# Tuning a helical minibinder against a bacterial Toprim domain protein

The starting design is a 64-residue minibinder that lays two helices against a bacterial Toprim domain-containing protein.

Target sequence: MAIVNKVIIVEGKSDKKRVQQVIAEPVNIICTHGTMSIDKLDDMIESLYDKQVFVLADSDDEGDRIRNWFKRYLSESEHIFIDKTYCQVANCPKQYLAHVLSKHGFTCKKETPLLPNINNERLVLVNE

Starting binder: NRRRRDAKRYIHMRKKLAILLAEYKQAKRNGDGSAQKEALKLFLRALRRFIAFLEEVERQRRAQ

Computed backbone of the complex, before any changes:
């Protein structure tokens, strides 16, 4: 009995995890996985006709396949593109992904500034 | 609320059937056997779902 009306389609579990780290509103995130059968894709579409659907797929041939499927059979879906330099949604810096999702009307978590005690990890800083 | 969801589903199913039929006809004209088989499979699947949906709506109407 979910009241969640927004759905984000991503390719894999790591993409879903990255989106979950960024989104600050209710959203259902569904993974297609690159080898999802025609039958499974068809079943997915049949569950989405009354939802606000956003396709957030990688900038590659498999992402194009998923985008074309939704453009064809759920034409009201909105398509979100990431910069090709990141390749996958999971590799997008959180600040970059938050910016992109915000442009499409999503409420996103506020980014925590780099803290002095973050141990030896390289962080990507996006100058907003 | 059910009536509105049923209306949305009806529109979706009608549109999908029309798209798939057009794709089947186009693939047949182009001689693309692989595309023809795919479109036919999807069309028949969609048609069976549409018939089942219409039967369910009618069953619910009669039960009221």
């Amino acid at each position: 009995m979910a009241i969640v009306n927004k759905v984000i389609i991503v390719e894999g579990k790591s993409d879903k995890k990255r989106v979950q780290q960024v989104i600050a509103e209710p959203v259902n995130i569904i993974c297609t996985h690159g080898t999802m059968s025609i039958d499974k894709l068809d079943d997915m579409i049949e569950s989405l006709y009354d939802k606000q659907v956003f396709v957030l797929a990688d900038s590659d041939d498999e992402g194009d396949r998923i985008r074309n499927w939704f453009k064809r059979y759920l034409s009201e879906s909105e398509h979100i593109f990431i910069d090709k330099t990141y390749c996958q949604v999971a590799n997008c810096p959180k600040q970059y992904l938050a910016h992109v999702l915000s442009k499409h009307g999503f409420t996103c978590k506020k980014e925590t500034p780099l803290l002095p005690n973050i141990n030896n990890e390289r962080l990507v800083l996006v100058n907003e | 609320n059910r009536r509105r969801r049923d209306a949305k589903r009806y529109i979706h199913m009608r549109k999908k059937l029309a798209i798939l039929l057009a794709e089947y006809k186009q693939a047949k004209r182009n001689g693309d056997g692989s595309a023809q088989k795919e479109a036919l499979k999807l069309f028949l699947r969609a048609l069976r779902r549409f018939i089942a949906f219409l039967e369910e709506v009618e069953r619910q109407r009669r039960a009221q």

Binder helix 1 runs past the target's Tyr49, Glu46 and Tyr73, while helix 2 points basic side chains at the target's Asp39, Asp42 and Asp43. All structures and effects on binding are computed, not measured. Each variant is compared with the baseline, the best design up to that point.

## The acidic patch and its flanks

The first variant combines E23Y, E38D and R45K, and the calculation disfavors it. Binder Tyr23 hydrogen-bonds to target Arg72 but loses glutamate's salt bridge there and its contact with Tyr73. The shorter Asp38 hardly reaches target Ile38, while Lys45 still pairs with the target's aspartates. No single mutation can be blamed.

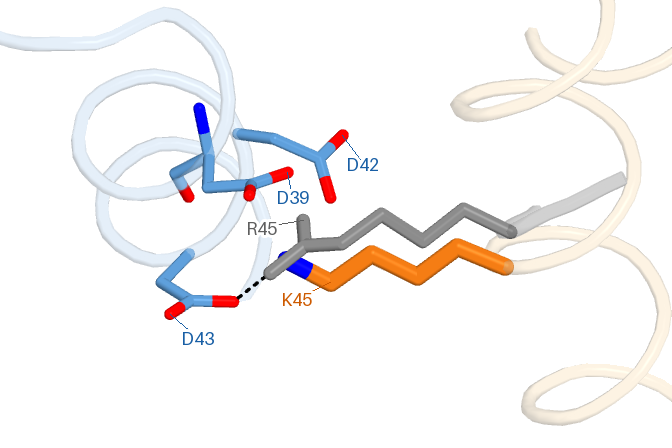
R45K beside target Asp39, Asp42 and Asp43, with the old side chain gray, the new one orange and target residues blue. Only one of the repeated predictions is pictured each time, with dashes for its possible hydrogen bonds; the text counts only contacts that most of the models share.

R49I is expected to reduce affinity. Binder Arg49 forms salt bridges with target Asp42 and Asp43 and rests against Glu46. Isoleucine, short and uncharged, makes no lasting contact, which suggests that this position needs reach and positive charge.

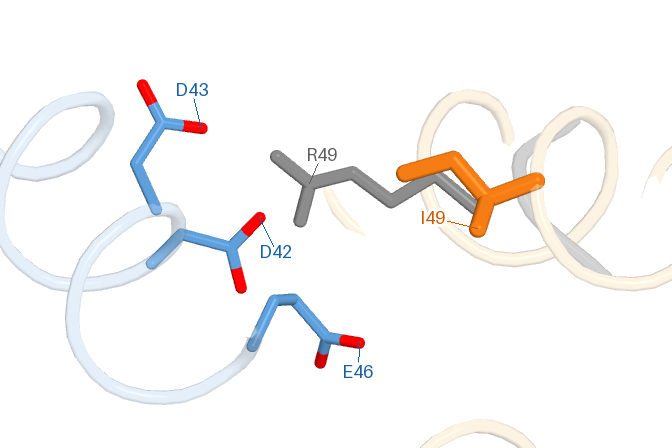
R49I with target Asp42, Asp43 and Glu46.

## Helix 1 and the target's tyrosines

Together, H12F and L21A are favored by the calculation. Binder His12 hydrogen-bonds to target Glu46 and touches Tyr49; phenylalanine gives up that bond but nestles among Ile45, Glu46, Tyr49 and Leu74. Binder Arg49 also gains a salt bridge to Glu46. Position 21 stays off the interface, so better nonpolar packing at 12 is the likely, though untested, cause. Both mutations enter the baseline.

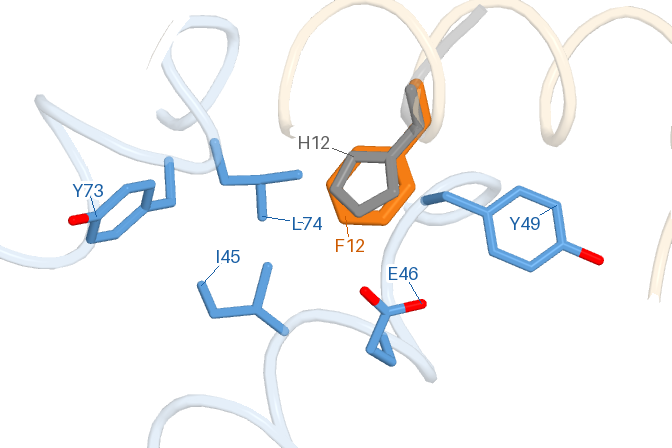
H12F among target Ile45, Glu46, Tyr49, Tyr73 and Leu74.

Combining F12I, K15Y and R49Y is expected to reduce affinity sharply. The variant has no reliable placement, so its contacts cannot be read. It removes the binder's Phe12 ring, Lys15's hydrogen bond to target Ser75 and Arg49's salt bridges all at once.

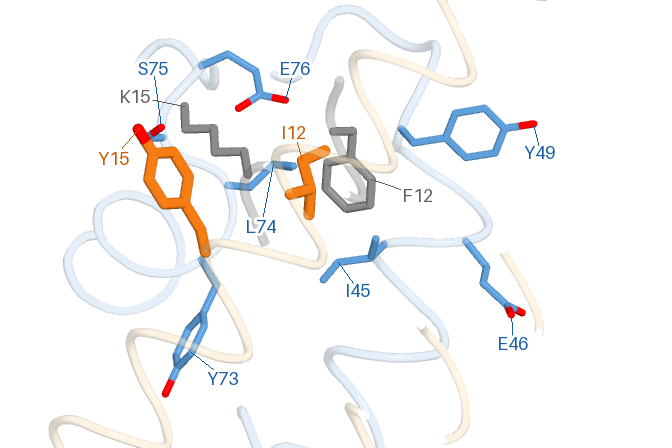
F12I and K15Y near target Ile45, Glu46, Tyr49, Tyr73, Leu74, Ser75 and Glu76.

M13Q, K15R and R29K are jointly expected to enhance affinity. Binder Met13 only grazes target Glu46, whereas glutamine's amide hydrogen-bonds to it. Arg15 trades lysine's hydrogen bond to target Ser75 for a salt bridge with Glu76, and position 29 makes no stable contact either way. Either new polar contact could contribute, and all three mutations are carried forward.

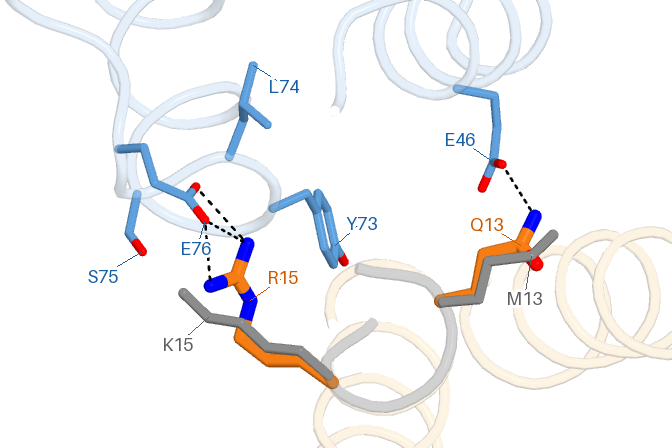
K15R and M13Q with target Glu46, Tyr73, Leu74, Ser75 and Glu76.

The calculation strongly disfavors R9V with E23R. No dependable binding mode emerges. In the baseline, binder Arg9 lies against target Tyr49, and Glu23 pairs with Arg72 and hydrogen-bonds to Tyr73. Arginine at 23 would face a like charge, a plausible problem, though shortening position 9 may also matter.

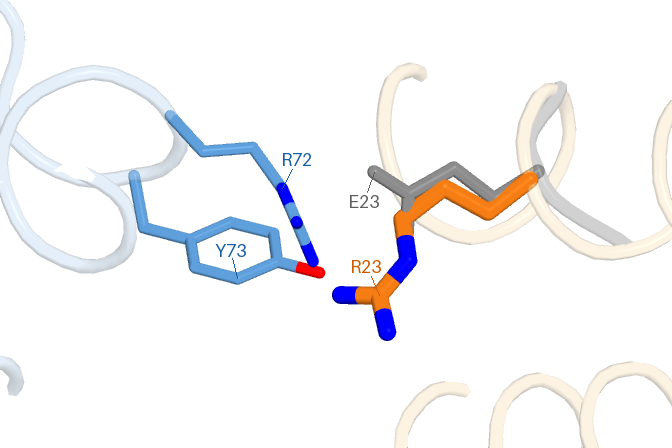
E23R near target Arg72 and Tyr73, with the variant overlaid on the earlier design's pose.

F12Y leaves predicted affinity essentially unchanged. The added hydroxyl lets binder Tyr12 hydrogen-bond to target Glu46, and the ring still meets Tyr49 and Leu74. However, contact with target Ile45 disappears, as does binder Gln13's bond to Glu46. Gains and losses appear to cancel, and the baseline keeps Phe12.

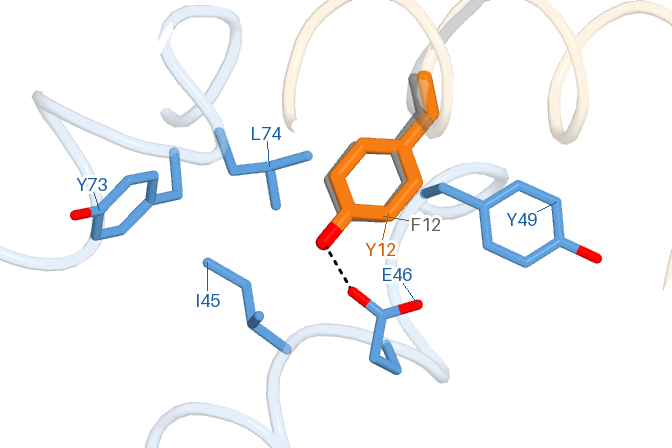
F12Y among target Ile45, Glu46, Tyr49, Tyr73 and Leu74.

A large loss of affinity is expected from R9K with K16M. The complex can no longer be modelled with confidence. Lysine preserves the charge at 9, but methionine cannot replace binder Lys16's salt bridges to target Asp42 and Glu46. That makes K16M the likelier culprit, although the pairing cannot prove it.

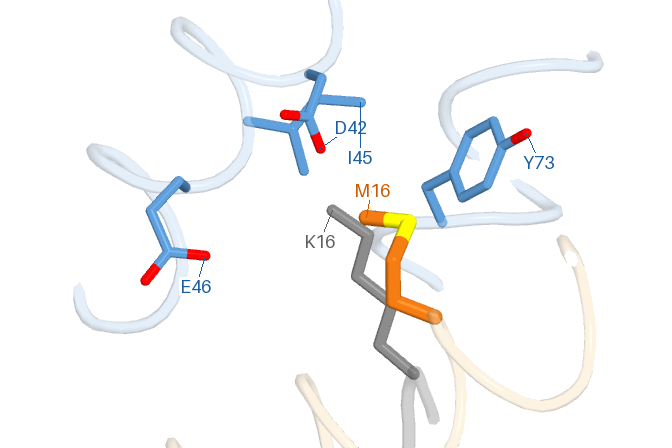
K16M with target Asp42, Ile45, Glu46 and Tyr73.

## Around the target's aspartates and Tyr73

R45V is disfavored by the calculation. Binder Arg45 forms salt bridges with target Asp42 and Asp43 and hydrogen-bonds to the backbone of Asp39. Valine merely brushes Asp42, probably because a small nonpolar side chain can neither span the gap nor complement the acids.

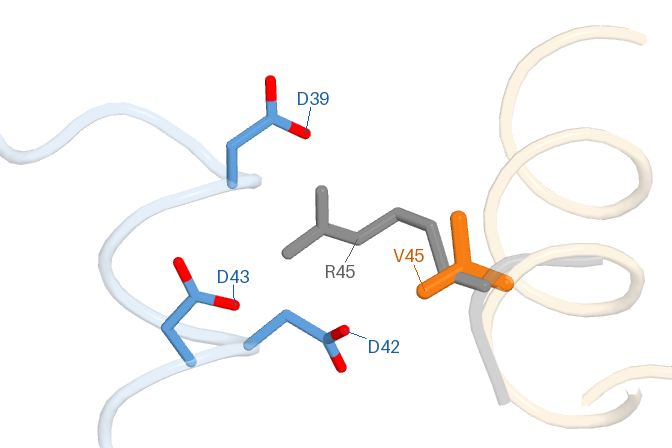
R45V facing target Asp39, Asp42 and Asp43.

With L20F, affinity is expected to fall. Both leucine and phenylalanine at this binder position sit against target Tyr73, so the contacts do not explain the result. The larger ring may simply fit less well.

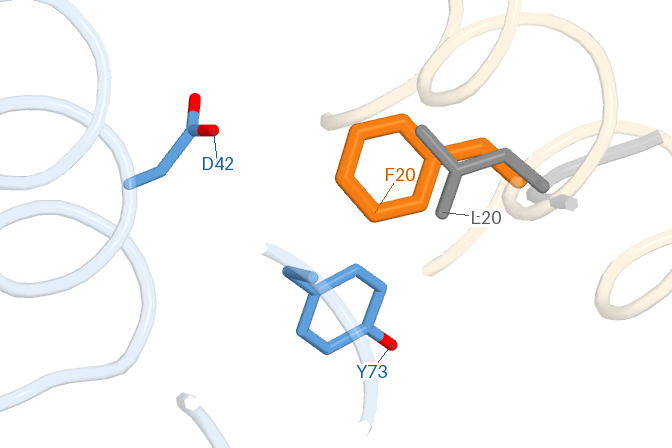
L20F near target Asp42 and Tyr73.

The calculation also disfavors I19E. Binder Ile19 leans on target Tyr73; glutamate keeps that contact and reaches Arg72, but forms no salt bridge. Placing an unpaired charge against an aromatic ring may cost more than the added contact returns.

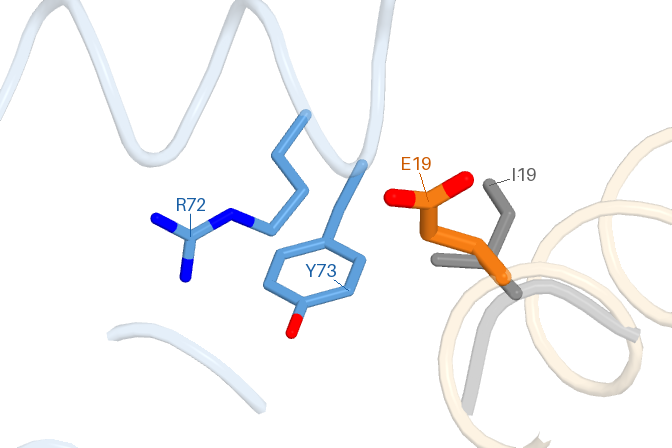
I19E beside target Arg72 and Tyr73.

K41H is expected to enhance affinity. Binder Lys41's salt bridge to target Asp39 becomes a hydrogen bond from histidine. That exchange alone does not explain the gain, though a less flexible side chain may lose less freedom on binding. His41 joins the baseline.

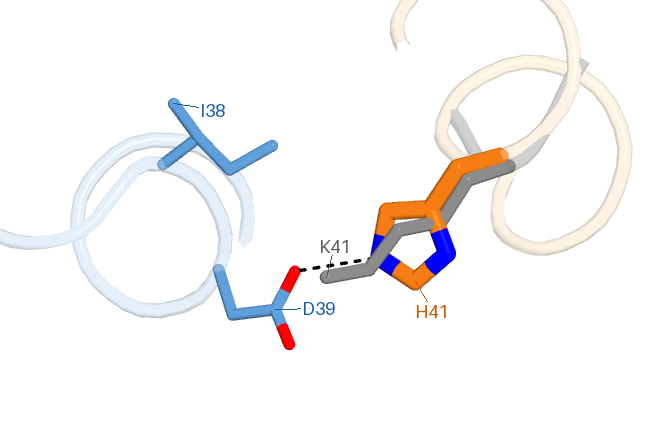
K41H with target Ile38 and Asp39.

R49Y, now on its own, is heavily disfavored by the calculation. Tyrosine hydrogen-bonds to target Asp43 and touches Glu46, but the arginine's salt bridges to Asp42, Asp43 and Glu46 are gone. Binder Arg5 also loses contact with target Asp50. As with isoleucine, a neutral side chain seems a poor match for this acidic cluster.

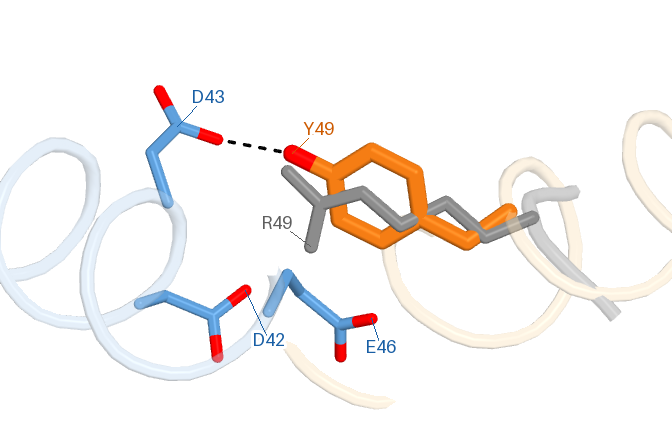
R49Y facing target Asp42, Asp43 and Glu46.

Repeated on the His41 baseline, L20F is again expected to reduce affinity. The ring still meets target Tyr73, and binder His41 gains packing against Asp39, but binder Arg5 and Lys8 both leave target Asp50. The extra bulk may shift the binder enough to loosen that end of helix 1.

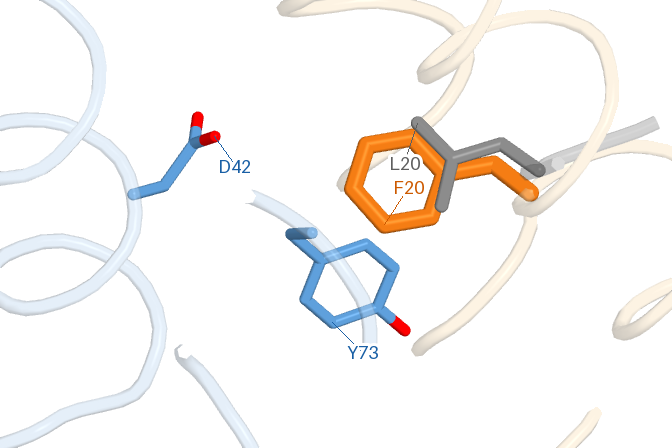
L20F beside target Asp42 and Tyr73.

## Contacts across both helices

The calculation strongly disfavors the combination of K16I, I19P and R49K. It finds no trustworthy arrangement of the two proteins. Isoleucine removes binder Lys16's charge, and proline tends to disrupt a helix, here beside target Tyr73. With those changes present, the variant cannot show whether lysine would serve at binder position 49.

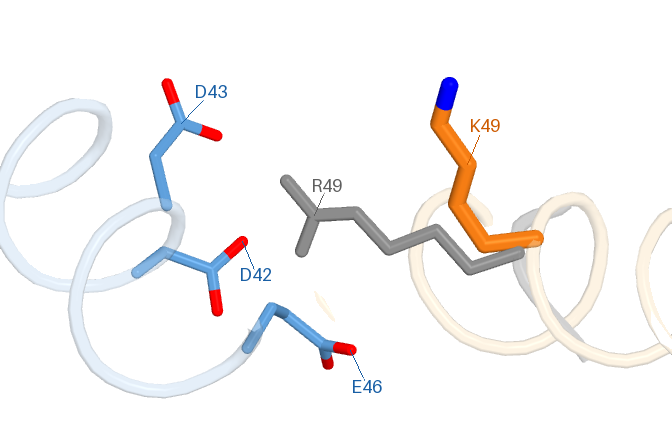
R49K near target Asp42, Asp43 and Glu46, with the variant overlaid on the earlier design's pose.

I19V with R45E is expected to reduce affinity greatly. The binder's placement becomes uncertain. Valine only trims the side chain facing target Tyr73, whereas glutamate puts a negative charge where binder Arg45 pairs with target Asp39, Asp42 and Asp43. Repulsion is a reasonable inference, though the mutations are not separated.

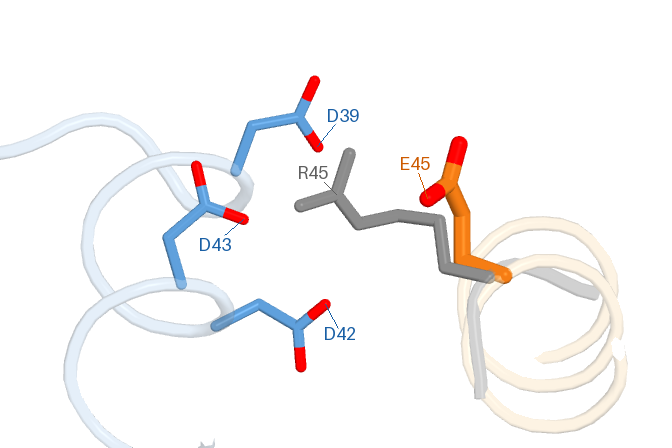
R45E near target Asp39, Asp42 and Asp43, with the variant superimposed on the earlier design's pose.

Pairing L20A with R49Q is strongly disfavored by the calculation. Again, no credible complex results. Alanine offers target Tyr73 less surface than leucine, and glutamine cannot form the salt bridges of binder Arg49. Either loss, or both, could be responsible.

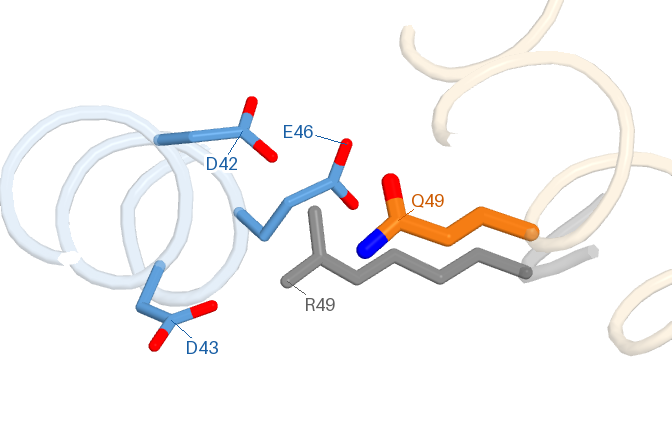
R49Q near target Asp42, Asp43 and Glu46, with the variant overlaid on the earlier design's pose.

## The resulting interface

The best design carries H12F, M13Q, K15R, L21A, R29K and K41H. The calculation favors it over the start by a wide margin and models its interface with confidence.

Best binder: NRRRRDAKRYIFQRRKLAILAAEYKQAKKNGDGSAQKEALHLFLRALRRFIAFLEEVERQRRAQ

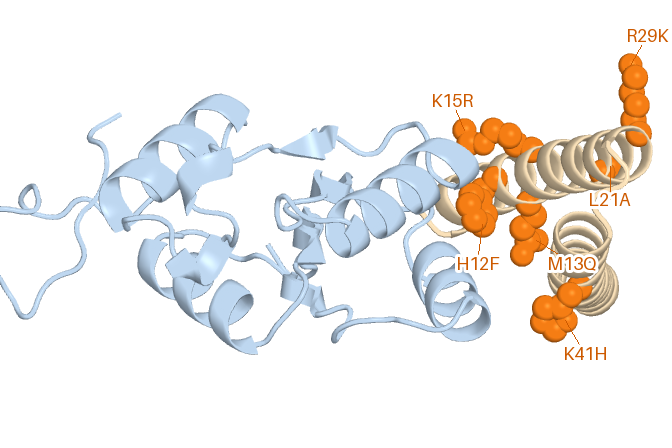
The whole final complex, with the target pale blue, the binder pale orange and side chains that differ from the start as orange spheres.

Against this target, the predictions favor long, positive side chains facing the acidic stretch of Asp39, Asp42, Asp43 and Glu46. Binder Arg45 and Arg49 have the clearest support, with Lys16 implicated only by combined mutations. At the edge of this patch, histidine is preferred to lysine at binder position 41.

The predictions also favor an aromatic ring at binder position 12, phenylalanine or tyrosine, against target Tyr49 and Leu74. Target Tyr73 is best served, among the residues tried, by the binder's aliphatic Ile19 and Leu20. Binder Gln13, Arg15 and Glu23 supply polar partners for target Glu46, Glu76 and Arg72 respectively, although none is tested alone.

The changes to avoid, by these predictions, are loss of positive charge at binder positions 45 and 49, an acid at 19 and a bulky ring at 20. Charge reversal at 23 and proline within helix 1 also look risky, on less direct evidence.